# Minibinder mutations at the strands of a leucine-rich repeat protein

The target was a leucine-rich repeat domain-containing protein from Bacteroidota, possibly a single domain of it. Its site comprised the strand from Tyr22 to Asp27, the loop residues Glu20, Arg29 and Ser30, and the further strand residues Met51, Glu75 and Arg77. All structures and outcomes described here came from computation, and none was measured in an experiment.

Target sequence: MAKISKRTKWRFEKLANSMEAYYHQLDLRSWDEFDDEAFEFIMQKVKGVNMLDLNELDISNASIALLPRLEYVKELRIKGCRMIDNRAIPFIREIRQLEFLHAKGTGITIEGLLQIGPSDKFKEILFSAEEGIDISEKMSALIKAMPFCKFVINGTVY

Starting 65-residue binder: MKKKRKRKRKYLILVPAKKVTEEILELLKEFRKGNKEALKKLNEISKKTDTPIVGEYDDDDYYDY

Predicted structure:
């Protein structure tokens, strides 16, 4: 695509050219200065990923918006991606075959997760919740909406 | 006081779907359990074949929950 900067091409061209269409595991976590432009460039050829690890990258909701195009993403890890928040939820809802979501340390909240709606596809969701806020009613609603999902909040299993 | 820092180079584990083997799957499972020797074995496989690329990383948990 003609939208990728010279700097991003220079940094990632060899990797982008070597990417395959389908991955069992694609782990890019904690890559310095790995932003939305880098992610778009790396993912051009990718059509499906079982486990996609984007922990601690400098990406935003714009990168999540790219994922519904893939044939599948079964596990998505975005721990510590601080620029991702509830605006990503409409895109997360559309990610095909998503079973595991690790969103600890993002701006995704229980309110955002409730907007996914009823689903029996999720097996586990990890996220952060604000300390000292009573979330029991919202958690009951979330569990009813996703009865097969294990929730881990701030490191505690529910 | 602990500060979050940007890390220079993390490892890169890229396992194409068509190159997965039972050995690689077992090593990934062991690594997720915290067996860091599994990563060394994955790196050996990577060097011998056109399979996952593994670099250096710091000691943060790879599959932290």
């Amino acid at each position: 695509m003609a939208k990728i900067s010279k700097r991003t091409k220079w940094r990632f061209e060899k990797l982008a050219n070597s990417m395959e269409a389908y991955y069992h595991q694609l782990d890019l976590r904690s890559w310095d200065e790995f932003d939305d432009e880098a992610f778009e460039f790396i993912m051009q050829k990718v059509k499906g990923v079982n486990m996609l690890d984007l922990n601690e990258l400098d990406i935003s909701n714009a990168s999540i918006a790219l994922l519904p195009r893939l044939e599948y993403v079964k596990e998505l890890r975005i721990k510590g991606c601080r620029m991702i928040d509830n605006r990503a939820i409409p895109f997360i809802r559309e990610i095909r075959q998503l079973e595991f979501l690790h969103a600890k340390g993002t701006g995704i909240t229980i309110e955002g997760l409730l907007q996914i709606g009823p689903s029996d596809k999720f097996k586990e969701i990890l996220f952060s919740a604000e300390e000292g806020i009573d979330i029991s009613e919202k958690m009951s609603a979330l569990i009813k909406a996703m009865p097969f999902c294990k929730f881990v909040i701030n490191g505690t299993v529910y | 006081m602990k500060k979050k820092r940007k890390r220079k180079r993390k490892y890169l584990i890229l396992v194409p779907a068509k190159k997965v083997t039972e050995e690689i799957l077992e090593l990934l499972k062991e690594f997720r359990k915290g067996n860091k020797e599994a990563l060394k074995k994955l790196n050996e496989i990577s060097k011998k074949t056109d399979t996952p690329i593994v670099g250096e990383y710091d000691d943060d948990d790879y599959y932290d929950y």

## The first strand and neighbouring helix

The first candidate, I13R, replaced a strand isoleucine that lay against target Gln25 and shared a backbone hydrogen bond with Asp27. Predicted affinity decreased. In a shifted pose, the arginine formed a salt bridge with Asp27 but approached the target's Arg29, whose like charge may have offset the gain.

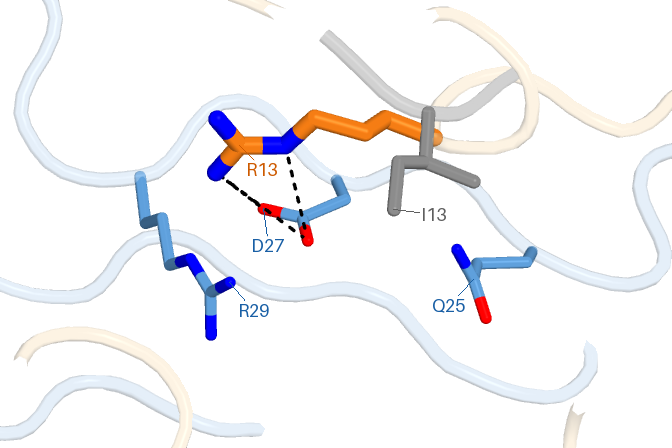
I13R beside target Gln25, Asp27 and Arg29, with the old side chain gray, the new one orange and target residues blue. In every panel, a dashed line is a polar contact in that particular model; a bond that most other predictions lack is treated as absent in the text.

In L14R/R32N/D64N, binder Leu14 had contacted target Leu26, Arg32 had formed a salt bridge with target Glu75, and Asp64 had only grazed the target. The predicted effect was negative. The pose shifted, Arg14 touched target Leu15 and Leu26, and neither asparagine held a contact. Placing a charge among leucines and losing the bridge were both plausible costs.

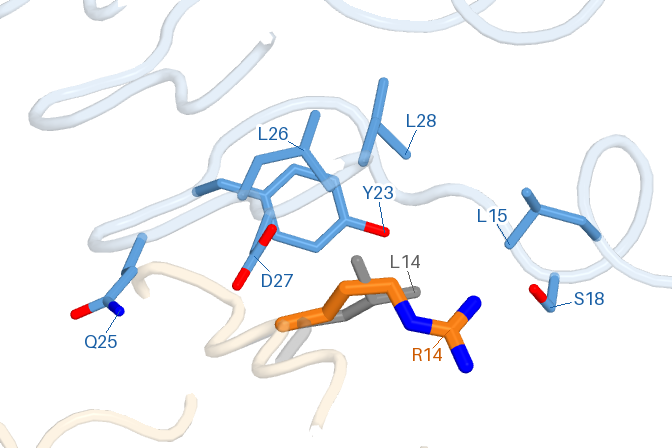
L14R with target Leu15, Tyr23 and Leu26.

L12A/L14T shortened two strand leucines, the first resting on target Leu28 and Trp31, the second on Leu26. The pair was predicted to strengthen binding and became the running best. Ala12 now met target Asp27, while Thr14 touched Tyr23 and Leu26 and hydrogen-bonded to the Asp27 backbone. Smaller side chains may have let the strand settle better, as the pose shifted and binder Ile13 moved its backbone bond from Asp27 to Gln25.

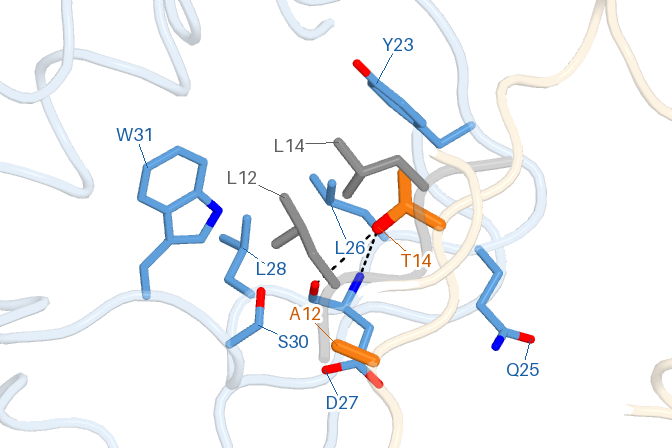
L12A/L14T with target Tyr23, Leu26, Asp27, Leu28 and Trp31.

L25V/L28E altered the binder's helix, where Leu25 leaned on target His24 and Leu28 brushed His24 and Gln25. Predicted affinity fell sharply. Glu28 hydrogen-bonded to His24, but Val25 scarcely reached it and the pose moved. The polar bond apparently could not compensate for the loss of leucine packing.

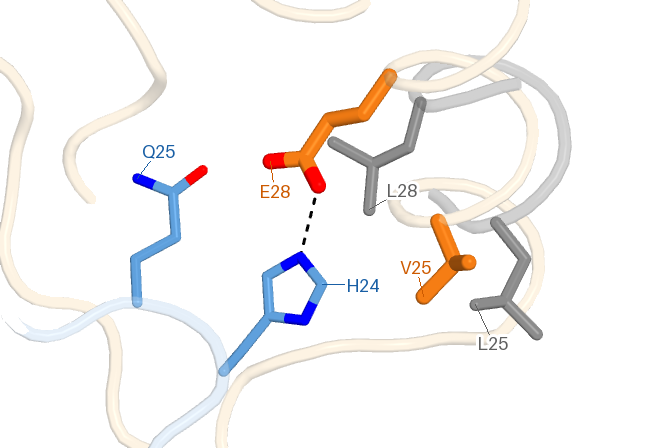
L25V/L28E near target His24 and Gln25, with the old binder overlaid on the new pose.

I13V trimmed the residue whose backbone bonded to target Gln25. Predicted affinity was essentially unchanged, and the mutation was not kept. Valine, which shares isoleucine's strand-favoring branched shape, made backbone bonds to both Gln25 and Asp27.

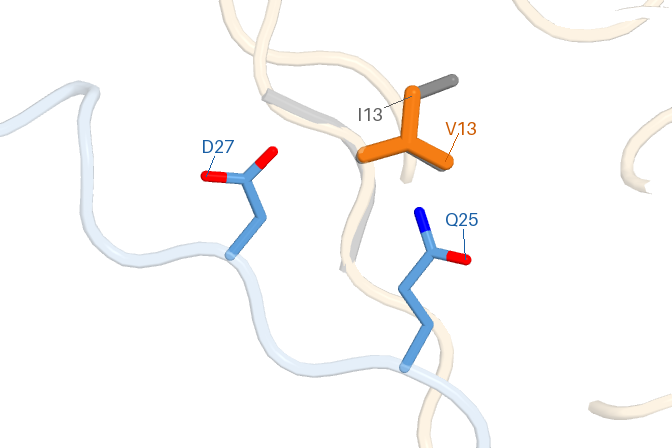
I13V beside target Gln25 and Asp27.

K10R/I13K changed the same isoleucine along with binder Lys10, which lay near target Arg29. The predicted effect was strongly negative. The complex could not be modelled reliably, though added positive charge near Arg29 was a possible cause.

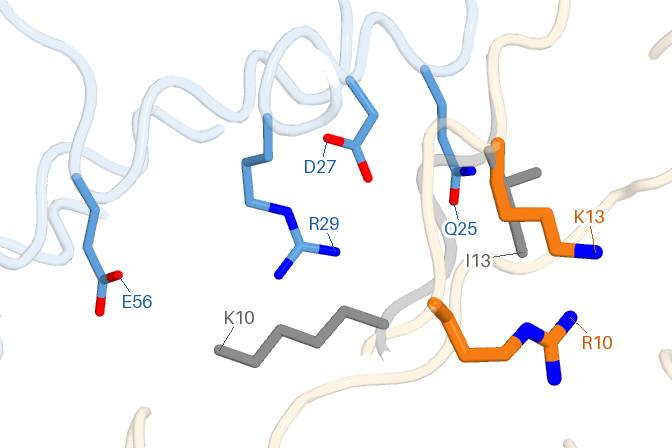
K10R/I13K with target Gln25, Asp27 and Arg29.

In V20I/R32L, the binder's loop valine had touched target His24, and its arginine had paired with Glu75 close to Arg77. Predicted affinity declined. Ile20 preserved the His24 contact, whereas Leu32 had no lasting partner, making the lost salt bridge the likelier explanation.

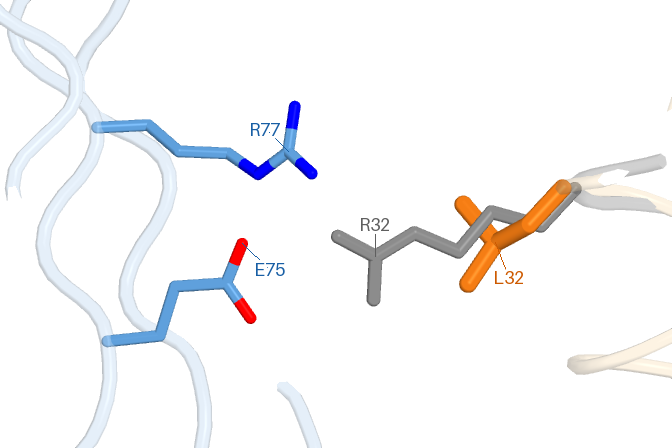
R32L with target Glu75 and Arg77.

## The ends and flanks of the paired strand

P16K/K18Y replaced a proline nestled against target Glu20 and Tyr23 and a lysine that formed a salt bridge with Glu20. This was predicted to weaken binding greatly. No dependable arrangement emerged; either proline's rigidity or the charge pair might have been needed.

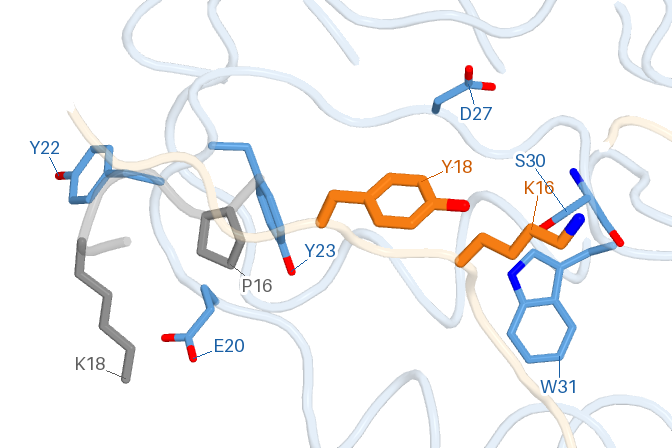
P16K/K18Y near target Glu20, Tyr22 and Tyr23, with the variant overlaid on the earlier pose.

I13Y put an aromatic ring at the position whose backbone bonded to target Gln25. Predicted affinity dropped steeply. Backbone bonds to Gln25 and Asp27 formed, but the pose shifted and binder Tyr57 left target Ser30, suggesting that the ring was too bulky.

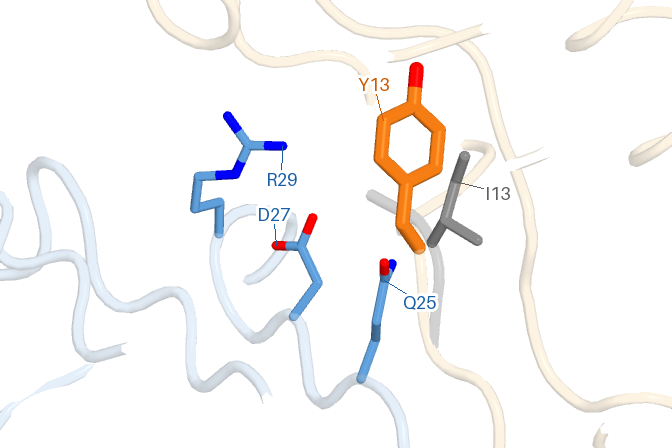
I13Y with target Gln25, Asp27 and Arg29.

L28R/R32K exchanged the helix leucine that skimmed target His24 and Gln25 and the arginine paired with Glu75. The predicted effect was severely negative. The binder's placement became uncertain, so neither mutation could be singled out.

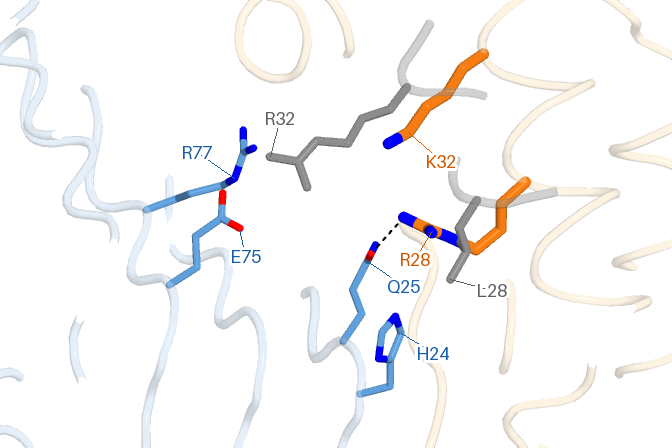
L28R/R32K with target His24, Gln25, Glu75 and Arg77.

L28W enlarged that lightly contacting leucine on its own. A large decrease in affinity was predicted. Tryptophan pressed against target Gln25 and the pose moved, perhaps because the space between helix and target could not hold it.

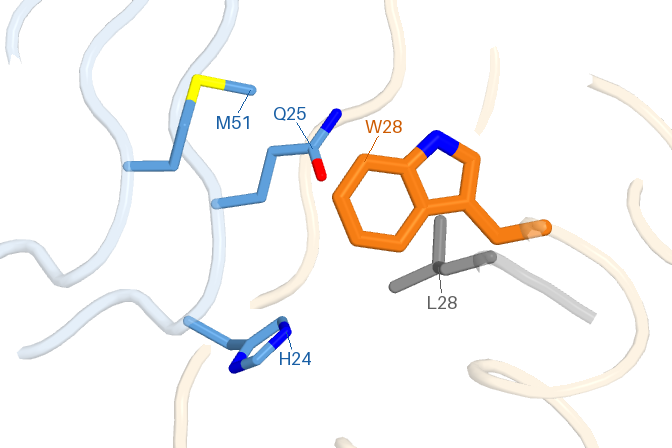
L28W with target His24, Gln25 and Met51.

## The second strand and target loop

In N35S/G55K/Y57F, only binder Tyr57 had made steady contacts, with target Arg29 and Ser30. Predicted affinity increased, and this candidate became the running best. Phe57 retained both contacts, Lys55 reached Ser30, and Ser35 stayed unengaged. Binder Tyr11 also gained a backbone bond to Arg29. Fuller coverage of this loop may have helped, although no single mutation could be credited.

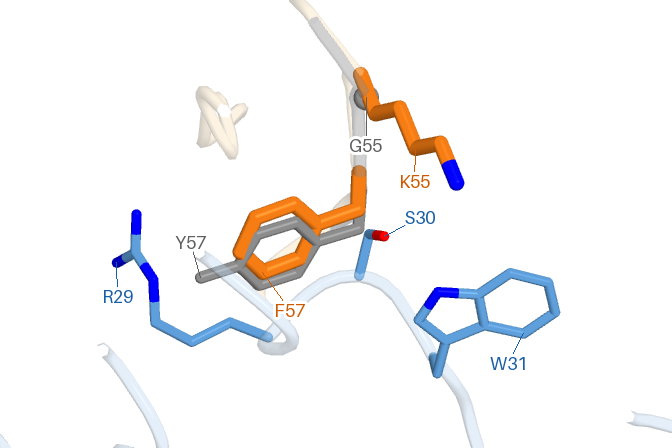
G55K/Y57F with target Arg29, Ser30 and Trp31.

## The region around His24 and Gln25

V15Q replaced the valine whose backbone paired with target His24 and Gln25. It was predicted to weaken binding drastically. No trustworthy complex was obtained. Glutamine could in principle make the same backbone bonds, so valine's compact, nonpolar side chain probably helped hold the strand in place.

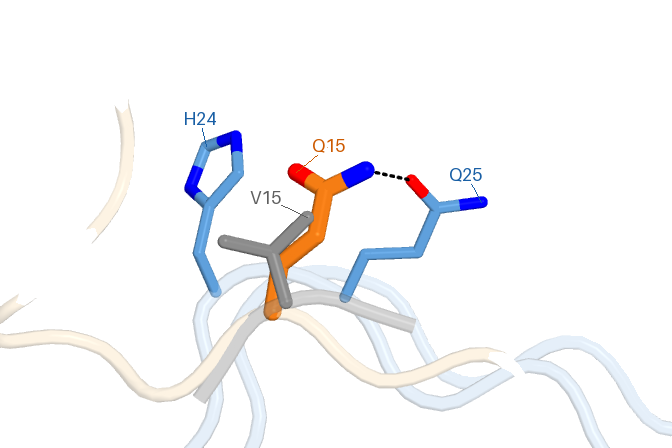
V15Q beside target His24 and Gln25.

V20S/L28Q/F57R made three nonpolar residues polar: Val20 on target His24, Leu28 at the fringe of His24 and Gln25, and Phe57 on Arg29 and Ser30. Predicted affinity decreased markedly. Gln28 hydrogen-bonded to His24 and Gln25, and Arg57 to the Arg29 backbone, while Ser20 nearly lost His24. The new bonds seemingly did not repay the sacrificed hydrophobic packing.

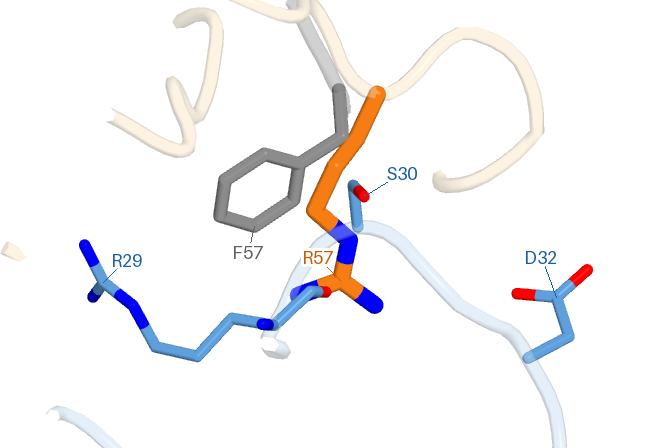
F57R with target Arg29, Ser30 and Asp32.

I13V was then applied to the updated running best, in which Ile13 already made backbone bonds to target Gln25 and Asp27. The predicted effect was positive, and the valine was carried forward. Both bonds persisted, while binder Lys18 stopped packing against target Glu20. These contacts did not explain the gain.

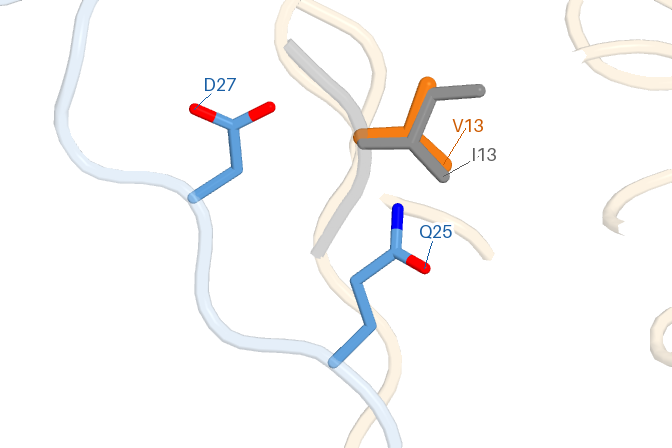
I13V next to target Gln25 and Asp27.

V15Y/P16N/V20Y changed the valine paired with target His24 and Gln25, the proline on Glu20 and Tyr23, and the loop valine on His24. Predicted affinity was much lower. The binder adopted a different pose, with Tyr15 on target Tyr22, Tyr20 on His24 and Asn16 disengaged. The lost backbone pairing at position 15 probably contributed.

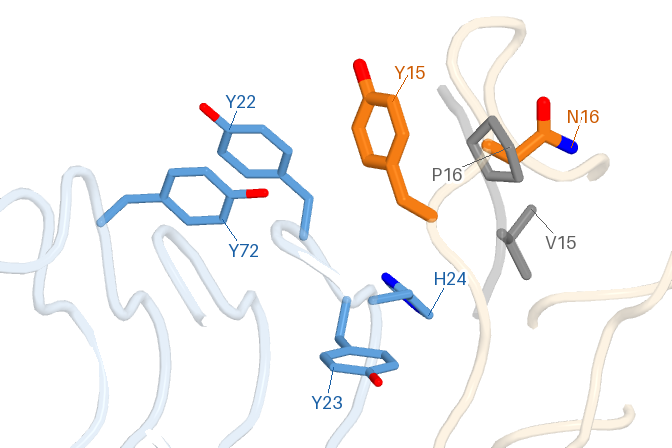
V15Y/P16N near target Tyr22, Tyr23 and His24, with the old binder overlaid on the new pose.

P16A/L28V reduced the proline touching target Glu20 and Tyr23 and the leucine bordering His24 and Gln25. The combination was predicted to weaken binding. Ala16 kept the proline's partners and Val28 grazed only Gln25, but binder Arg32 abandoned target Glu75 for Gln25. That broken salt bridge, or a more flexible backbone, may have been responsible.

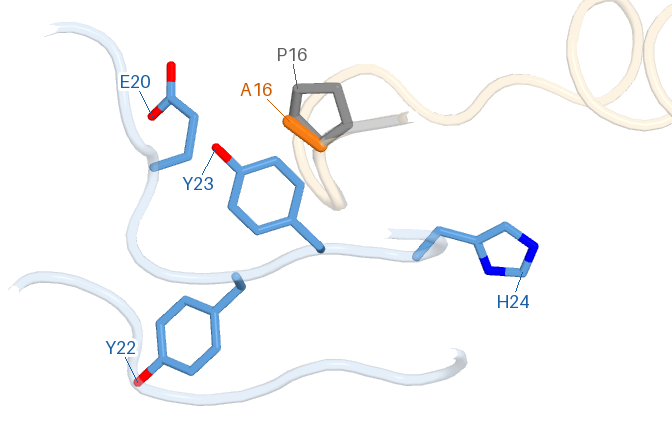
P16A with target Glu20, Tyr22, Tyr23 and His24.

## The binder's terminal loops

K4R/Y62D altered two residues with no persistent target contact. The predicted effect was neutral, and the running best was retained. Neither replacement engaged the target, consistent with both positions lying outside the interface.

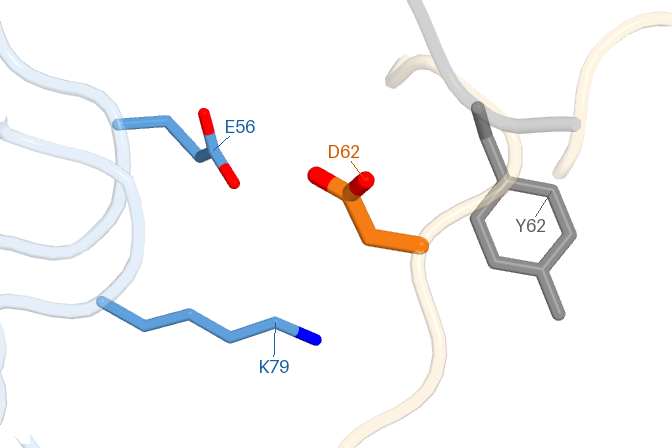
Y62D with target Glu56 and Lys79, with the old binder overlaid on the new pose.

## What the predictions favored

The best design carried L12A/I13V/L14T/N35S/G55K/Y57F. It had a confidently modelled interface and far higher predicted affinity than the start.

Final binder: MKKKRKRKRKYAVTVPAKKVTEEILELLKEFRKGSKEALKKLNEISKKTDTPIVKEFDDDDYYDY

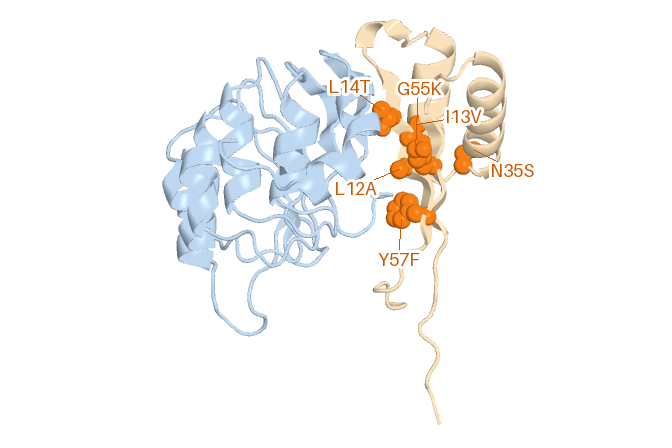
The final complex, with the target pale blue, the binder pale orange and side chains differing from the start as orange spheres.

The predictions favored a binder strand, from position 11 to 17, that made backbone bonds along the target from Tyr22 to Arg29. Compact side chains suited it: alanine at 12 together with threonine at 14, valine at 13 and 15, and proline at 16. Around this strand, the preferred binder kept nonpolar Val20 and Leu25 against target His24, a medium-sized leucine at 28, and an aromatic ring at 57 over target Arg29 and Ser30. It also kept salt bridges from Lys18 to target Glu20 and from Arg32 to target Glu75, although neither was tested in isolation.

The clearest things to avoid were arginine or tyrosine at binder position 13, glutamine at 15 and tryptophan at 28. Candidates that gave up the Glu75 bridge, or traded nonpolar residues at 20, 28 or 57 for polar ones, also had lower predicted affinity, even when they gained hydrogen bonds.